# Substitutions in a minibinder designed against a Bacteroidota protein-disulfide isomerase

## The starting design and its interface

The starting design was a 63-residue minibinder that set three strands and their adjoining loops against a protein-disulfide isomerase from Bacteroidota. All structures and outcomes described here were computed, and none was measured.

Target sequence: MNSALKNPITKRDHMLGIQAAPLVLLEYGDYQCSSCGDSYMAVNNVIQAMGEDIVFVFRNFPLTDIHPDAFDAALAAEAAALQNKFWEMYDLLFQNQAYLSENELFSYARRIGLDMDRFGQDIQSQALTSKIDADIESGLRSGVSGTPTFYVNGEKFDGDWTGDGLVQYLRELL

Starting binder sequence: RKVERHELKGVEFYIDDDGVARVIRNDAKTSFRDTIIFNGKKYVFYFVDGVLYYSHDGIFRRA

Target helices formed one part of the site. There, binder Arg33 on strand 4 lay against target Phe71 and formed a salt bridge with target Asp133. On strand 5, binder Tyr46 covered target Ile136 and Leu140, while binder Val48 met target Glu137 and Arg141. Binder Asp49, in the next loop, paired with that arginine, and binder Tyr53 on strand 6 also reached target Leu140.

Target loops formed the other part. Target Asp65 rested against binder Lys42 and Val44 and made hydrogen bonds with binder Ser55 and the backbone of binder Asp57 and Gly58. Binder Lys42 also bonded to the backbone of target Thr64. Binder Phe60, in the loop after strand 6, sat among target Phe61, Leu63, Leu140 and Ser145.

Each variant was built on, and compared with, the best design up to that point, termed the baseline.

## The hydrophobic patch around target Phe61

The predicted affinity conferred by F60I far exceeded that of the starting design. The smaller, branched side chain no longer reached target Leu63 but stayed against target Phe61, Leu140 and Ser145, and its backbone gained a hydrogen bond to that of Ser145. Binder Lys42 lost its bond to target Thr64. Isoleucine may have let the loop settle into backbone pairing while keeping the nonpolar patch covered. This variant became the baseline.

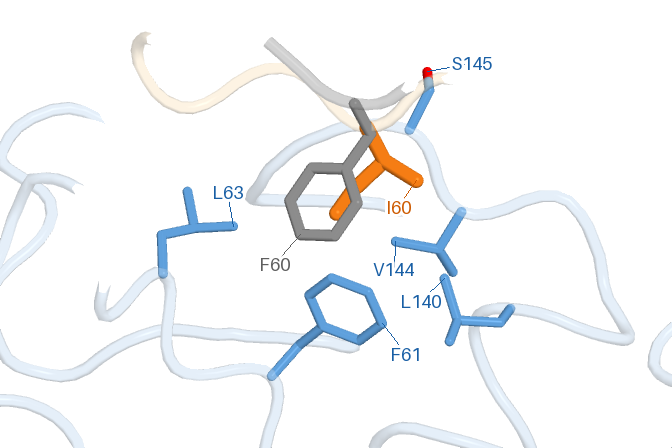
Binder substitution F60I, with the old side chain in gray, the new one in orange, and target Phe61, Leu63, Leu140, Val144 and Ser145 in blue. Only one of the repeated predictions is pictured each time, with dashes for its possible hydrogen bonds; the description keeps to bonds found in a majority of the models.

Introducing V48R and I60V into the binder lowered its predicted affinity for the target. Binder Arg48 still met target Glu137 but placed a positive charge near target Arg141, which lost its packing with binder Asp49. Binder Val60 preserved the backbone bond but fell short of target Leu140. Charge repulsion, reduced hydrophobic cover or both could have been responsible, and neither substitution was kept.

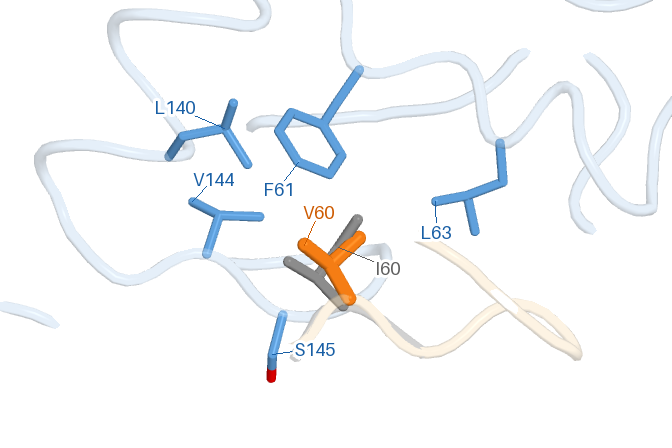
Binder substitution I60V beside target Phe61, Leu63, Leu140, Val144 and Ser145.

The next model combined H56V with I60W, and predicted binding appeared essentially unaffected. Binder loop residue 56 bonded to target Asp65 through its backbone, which valine did as histidine had. Binder Trp60 retained the partners and backbone bond of isoleucine. Elsewhere, binder Arg33 shifted its packing from target Phe71 to Asp133, and binder Lys42 and Tyr46 gained hydrogen bonds to target Thr64 and Asp133, respectively. The patch seemed to accept a large aromatic ring, but without a net gain the baseline stood.

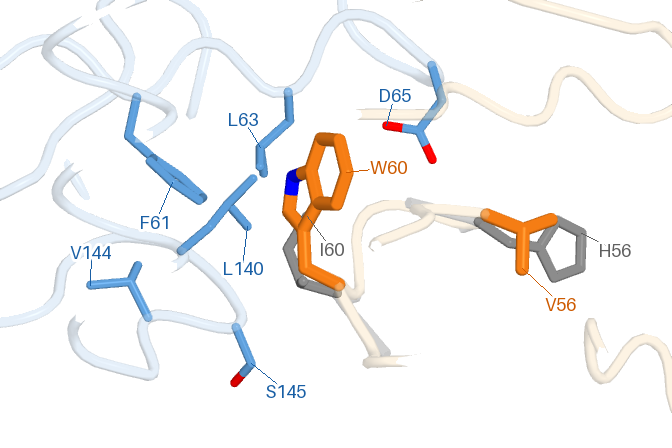
Binder substitutions I60W and H56V with target Phe61, Leu63, Asp65, Leu140 and Ser145.

For this binder, S55F together with I60L hindered predicted binding. On strand 6, binder Phe55 traded the serine's hydrogen bond to target Asp65 for packing against target Phe61, Leu63, Asp65 and Leu140. The backbone of binder His56 also released that aspartate. Binder Leu60 lost both target Phe61 and the backbone bond to target Ser145, although binder Lys42 regained its bond to target Thr64. Covering a carboxylate while removing its polar partners is generally costly, but the looser hold at position 60 could equally have mattered. The pair was discarded.

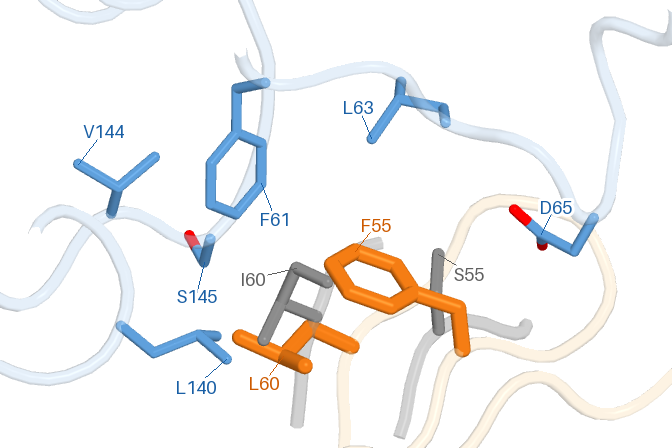
Binder substitutions I60L and S55F with target Phe61, Leu63, Asp65, Leu140 and Ser145.

## The target loops and the interface rim

The computed affinity conferred by I59L roughly equaled that of the baseline. Both side chains only grazed target Ser145 from this binder loop position, so exchanging one aliphatic shape for another probably altered little. Binder Ile59 was retained.

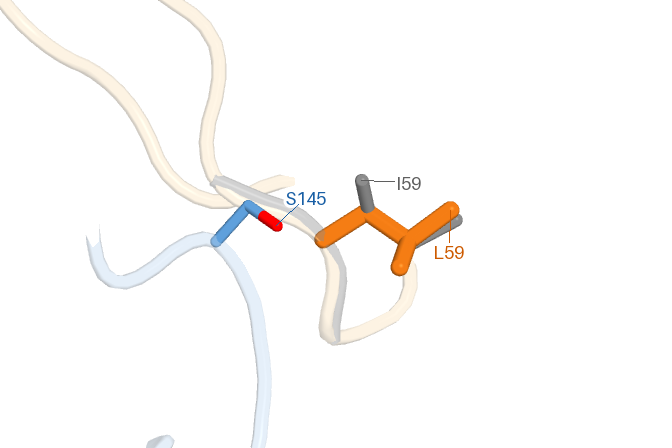
Binder substitution I59L near target Ser145.

Introducing N39D and K42T kept the predicted affinity about where it was. Binder loop residue 39 made no lasting contact with the target as either an amide or an acid. On strand 5, binder Thr42 lay against target Asp65 as lysine had. Neither substitution was carried forward.

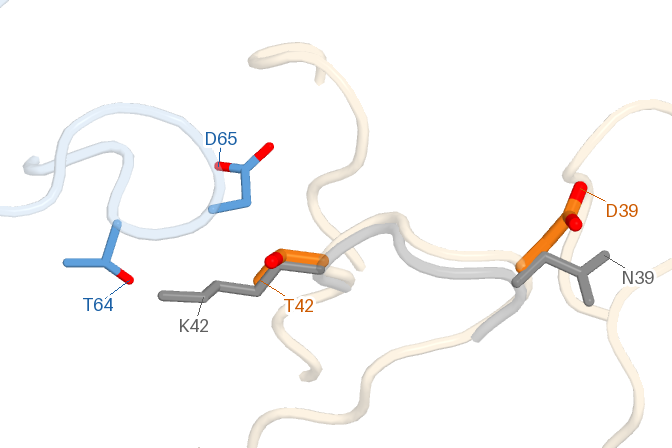
Binder substitutions K42T and N39D, shown with target Thr64 and Asp65.

K42T was also modeled alone, and it appeared to leave predicted binding unaffected. Contact with target Asp65 again persisted, suggesting that the lysine's length and positive charge added little despite the neighboring acid. Comparison with the preceding variant implied that N39D was also close to neutral. The baseline kept Lys42.

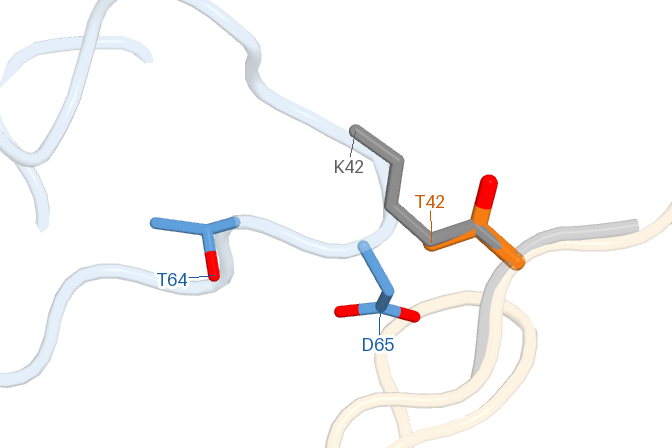
Binder substitution K42T beside target Thr64 and Asp65.

The combination of G58F and I59P hindered binding in the prediction. Binder Phe58 reached target Leu63 and Gly146 but lacked the backbone hydrogen bond that glycine had made to target Asp65. Binder Pro59 only brushed target Ser145, and binder Lys42 recovered its bond to target Thor64. Glycine allows backbone angles that other residues disfavor, whereas proline restricts the chain, so either substitution might have strained the loop. Both were dropped.

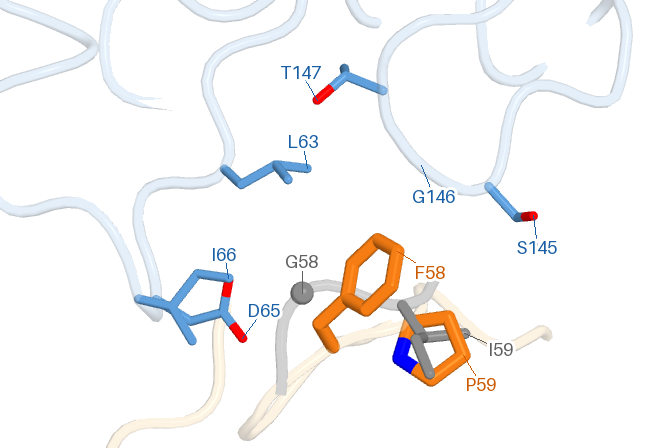
Binder substitutions G58F and I59P with target Leu63, Asp65, Ile66, Ser145, Gly146 and Thr147.

The expected affinity conferred by R33Q was about equal to that of the baseline. The shorter, neutral side chain on strand 4 gave up target Phe71 and the salt bridge to target Asp133, which it now scarcely reached. Binder Ile60 also lost contact with target Leu140. The contacts did not explain why these losses were tolerated. Binder Arg33 stayed in place.

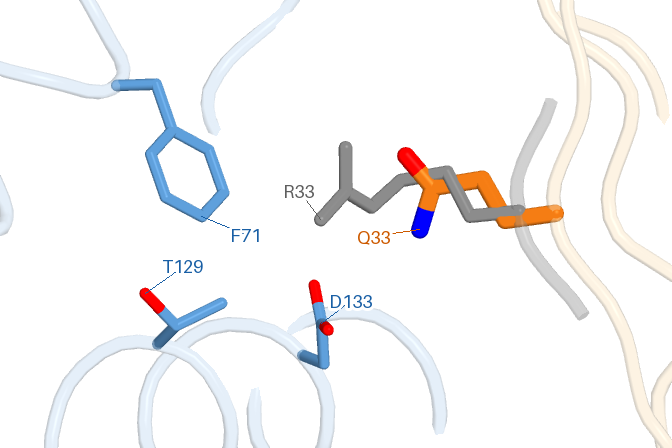
Binder substitution R33Q with target Phe71, Thr129 and Asp133.

Introducing I59Q into the binder largely preserved its modeled affinity. Glutamine made the same marginal contact with target Ser145 as isoleucine and leucine had. This tolerance of both polar and nonpolar residues suggested that the side chain contributed little to the interface, and the baseline was unchanged.

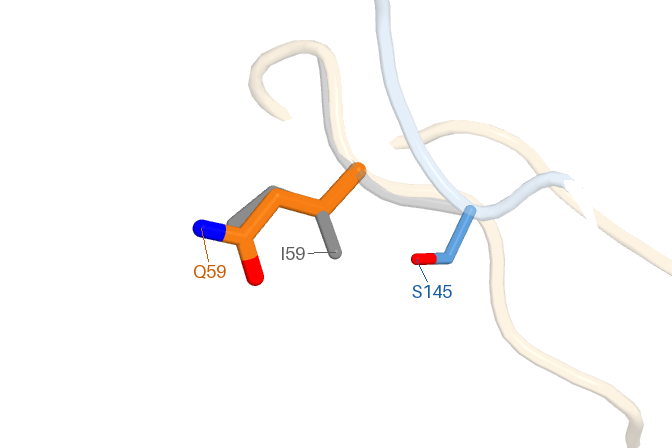
Binder substitution I59Q near target Ser145.

## Target Asp133 and the hydrophobic patch

Y46R and I60F were modeled together, and they appeared to enhance predicted binding. On strand 5, binder Arg46 kept the tyrosine's contacts with target Ile136 and Leu140 and added a salt bridge to target Asp133. Binder Phe60 regained target Leu63 while holding the backbone bond to target Ser145. Binder Arg33 moved its packing from target Phe71 to Asp133, binder Lys42 bonded to target Thr64, and binder Asp57 came close to the like charge of target Asp65.

This variant became the baseline. Because I60F restored the original residue, it differed from the starting design only by Y46R, which therefore accounted for its large predicted advantage over that design. Arginine probably suited this helix because its aliphatic stem could cover nonpolar residues while its charged tip reached the aspartate.

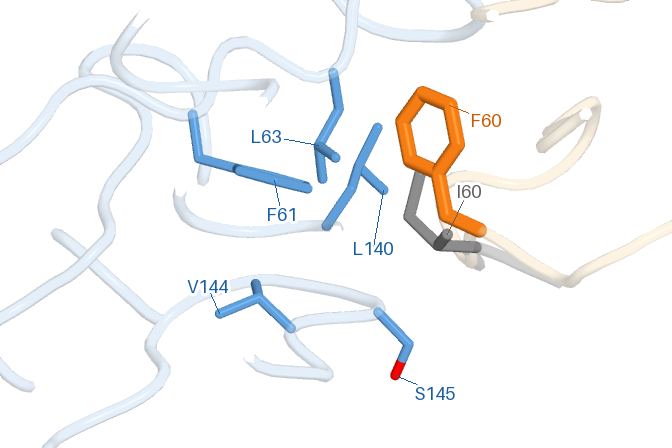
Binder substitution I60F beside target Phe61, Leu63, Leu140, Val144 and Ser145.

For this binder, F60Q severely hindered predicted binding. Glutamine kept target Phe61, Leu140 and Ser145, including the backbone bond, but lost target Leu63. Binder Arg33 no longer packed against target Asp133, and binder Asp57 was no longer close to the charge of target Asp65. Isoleucine had fared well with the same partners as glutamine, so the likelier cause was the placement of a polar amide on a hydrophobic surface. Binder Phe60 was retained.

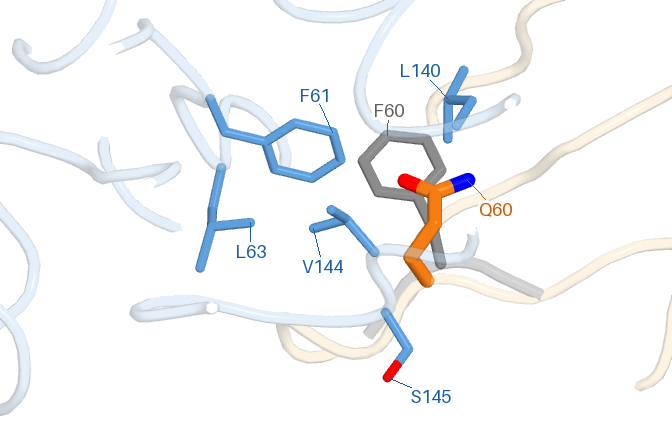
Binder substitution F60Q beside target Phe61, Leu63, Leu140, Val144 and Ser145.

The predicted affinity conferred by R33Y with F60L trailed that of the baseline by a wide margin. Binder Tyr33 lost the arginine's packing and salt bridge with target Asp133 and only skimmed target Thr64. Binder Leu60 lost target Leu63 and, as in the earlier leucine variant, the backbone bond to target Ser145. Binder Lys42 also ceased to rest on target Asp65. The tolerance of R33Q pointed toward position 60 as a cause, but it was seen in another background, and a penalty from tyrosine could not be excluded. The pair was not kept.

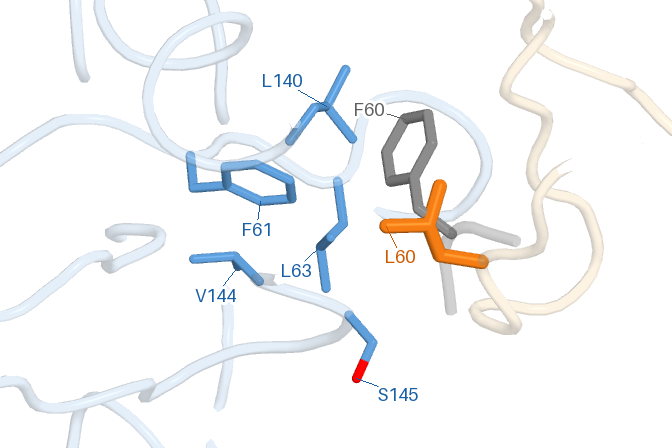
Binder substitution F60L beside target Phe61, Leu63, Leu140, Val144 and Ser145.

## Positions outside the contact surface

Introducing K9N kept the binder's computed affinity about the same. Neither residue at this loop position engaged the target steadily, so removing the positive charge apparently mattered little. The baseline retained Lys9.

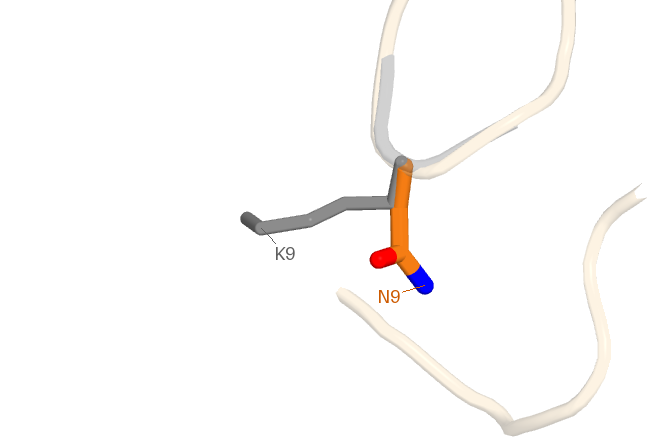
Binder substitution K9N, with no target residue near enough to be drawn.

T30E was modeled next and appeared to leave predicted binding unaffected. This binder loop position had no persistent target partner before or after it acquired a negative charge. The substitution was not adopted.

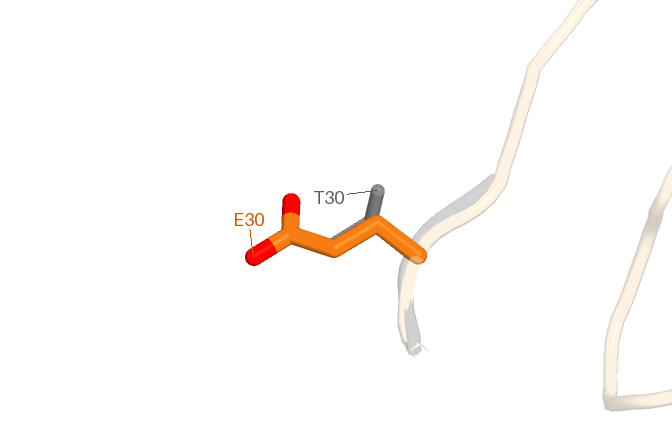
Binder substitution T30E, with no target residue near enough to be drawn.

For this binder, Y43W was predicted to be roughly binding-neutral. Although its neighbors on strand 5 both touched target Asp65, neither aromatic residue at position 43 made stable contact, consistent with the way side chains alternate between the faces of a strand. Binder Tyr43 was kept.

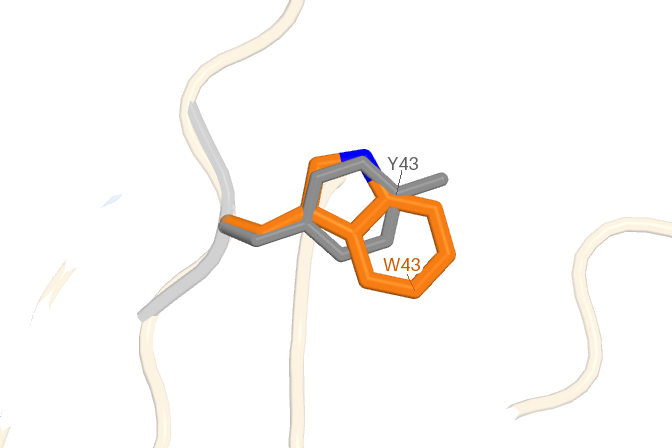
Binder substitution Y43W, with no target residue near enough to be drawn.

## Target aspartates Asp65 and Asp133

The predicted affinity conferred by R46T with S55N fell far below that of the baseline. Binder Thr46 touched target Leu140 but reached neither Ile136 nor Asp133, and binder Asn55 lay against target Asp65 without the serine's hydrogen bond. Binder Arg33 abandoned target Asp133 for a hydrogen bond to target Thr64 and contact with target Ile136. Binder Val48 gained target Leu140, while binder Lys42 lost its packing with target Asp65. Weaker engagement of both aspartates plausibly explained the decline, although the two substitutions could not be separated. Neither was retained.

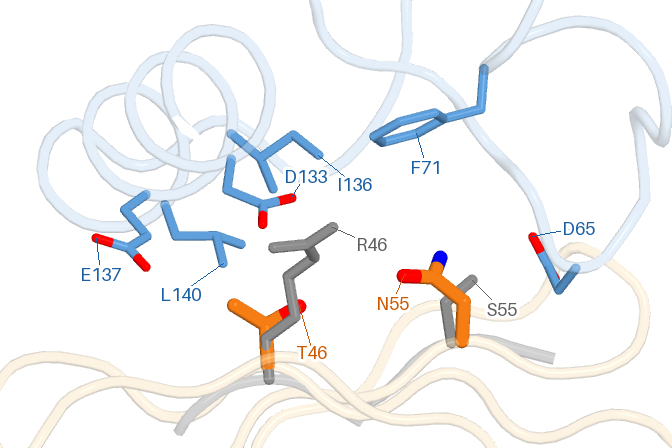
Binder substitutions R46T and S55N with target Asp65, Phe71, Asp133, Ile136, Glu137 and Leu140.

## The interface as a whole

The best design overall was the variant produced by Y46R and I60F, whose only net change from the start was Y46R. It was predicted to bind far better than the starting design, and its interface was modeled with confidence.

Final binder sequence: RKVERHELKGVEFYIDDDGVARVIRNDAKTSFRDTIIFNGKKYVFRFVDGVLYYSHDGIFRRA

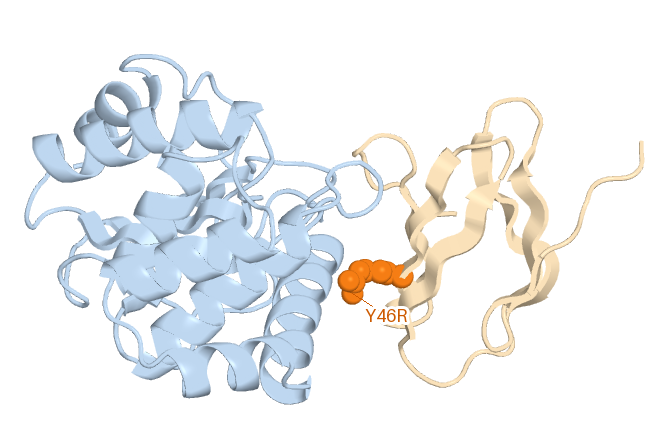
The final complex, with the target in pale blue, the binder in pale orange and the side chain introduced by Y46R as orange spheres.

The predictions favored a binder that engaged both target aspartates and covered the neighboring hydrophobic surface. At binder position 46 they favored arginine, which paired with target Asp133 while lying across target Ile136 and Leu140. At binder position 60 they favored a hydrophobic residue that met target Phe61 and Leu140 and allowed backbone pairing with target Ser145. Isoleucine did so, as did tryptophan alongside H56V and phenylalanine alongside Arg46. Around target Asp65, the better designs kept the small hydroxyl side chain of binder Ser55 and backbone bonds from the loop containing Gly58.

The clearest choice to avoid, by these predictions, was polar glutamine at binder position 60. Paired substitutions gave less certain warnings against leucine or valine there, arginine at position 48 beside target Arg141, larger residues at position 55, phenylalanine and proline at positions 58 and 59, threonine at position 46 and tyrosine at position 33. The substitutions tried at binder positions 9, 30, 39, 42 and 43, along with R33Q, I59L and I59Q, were tolerated but offered no predicted gain.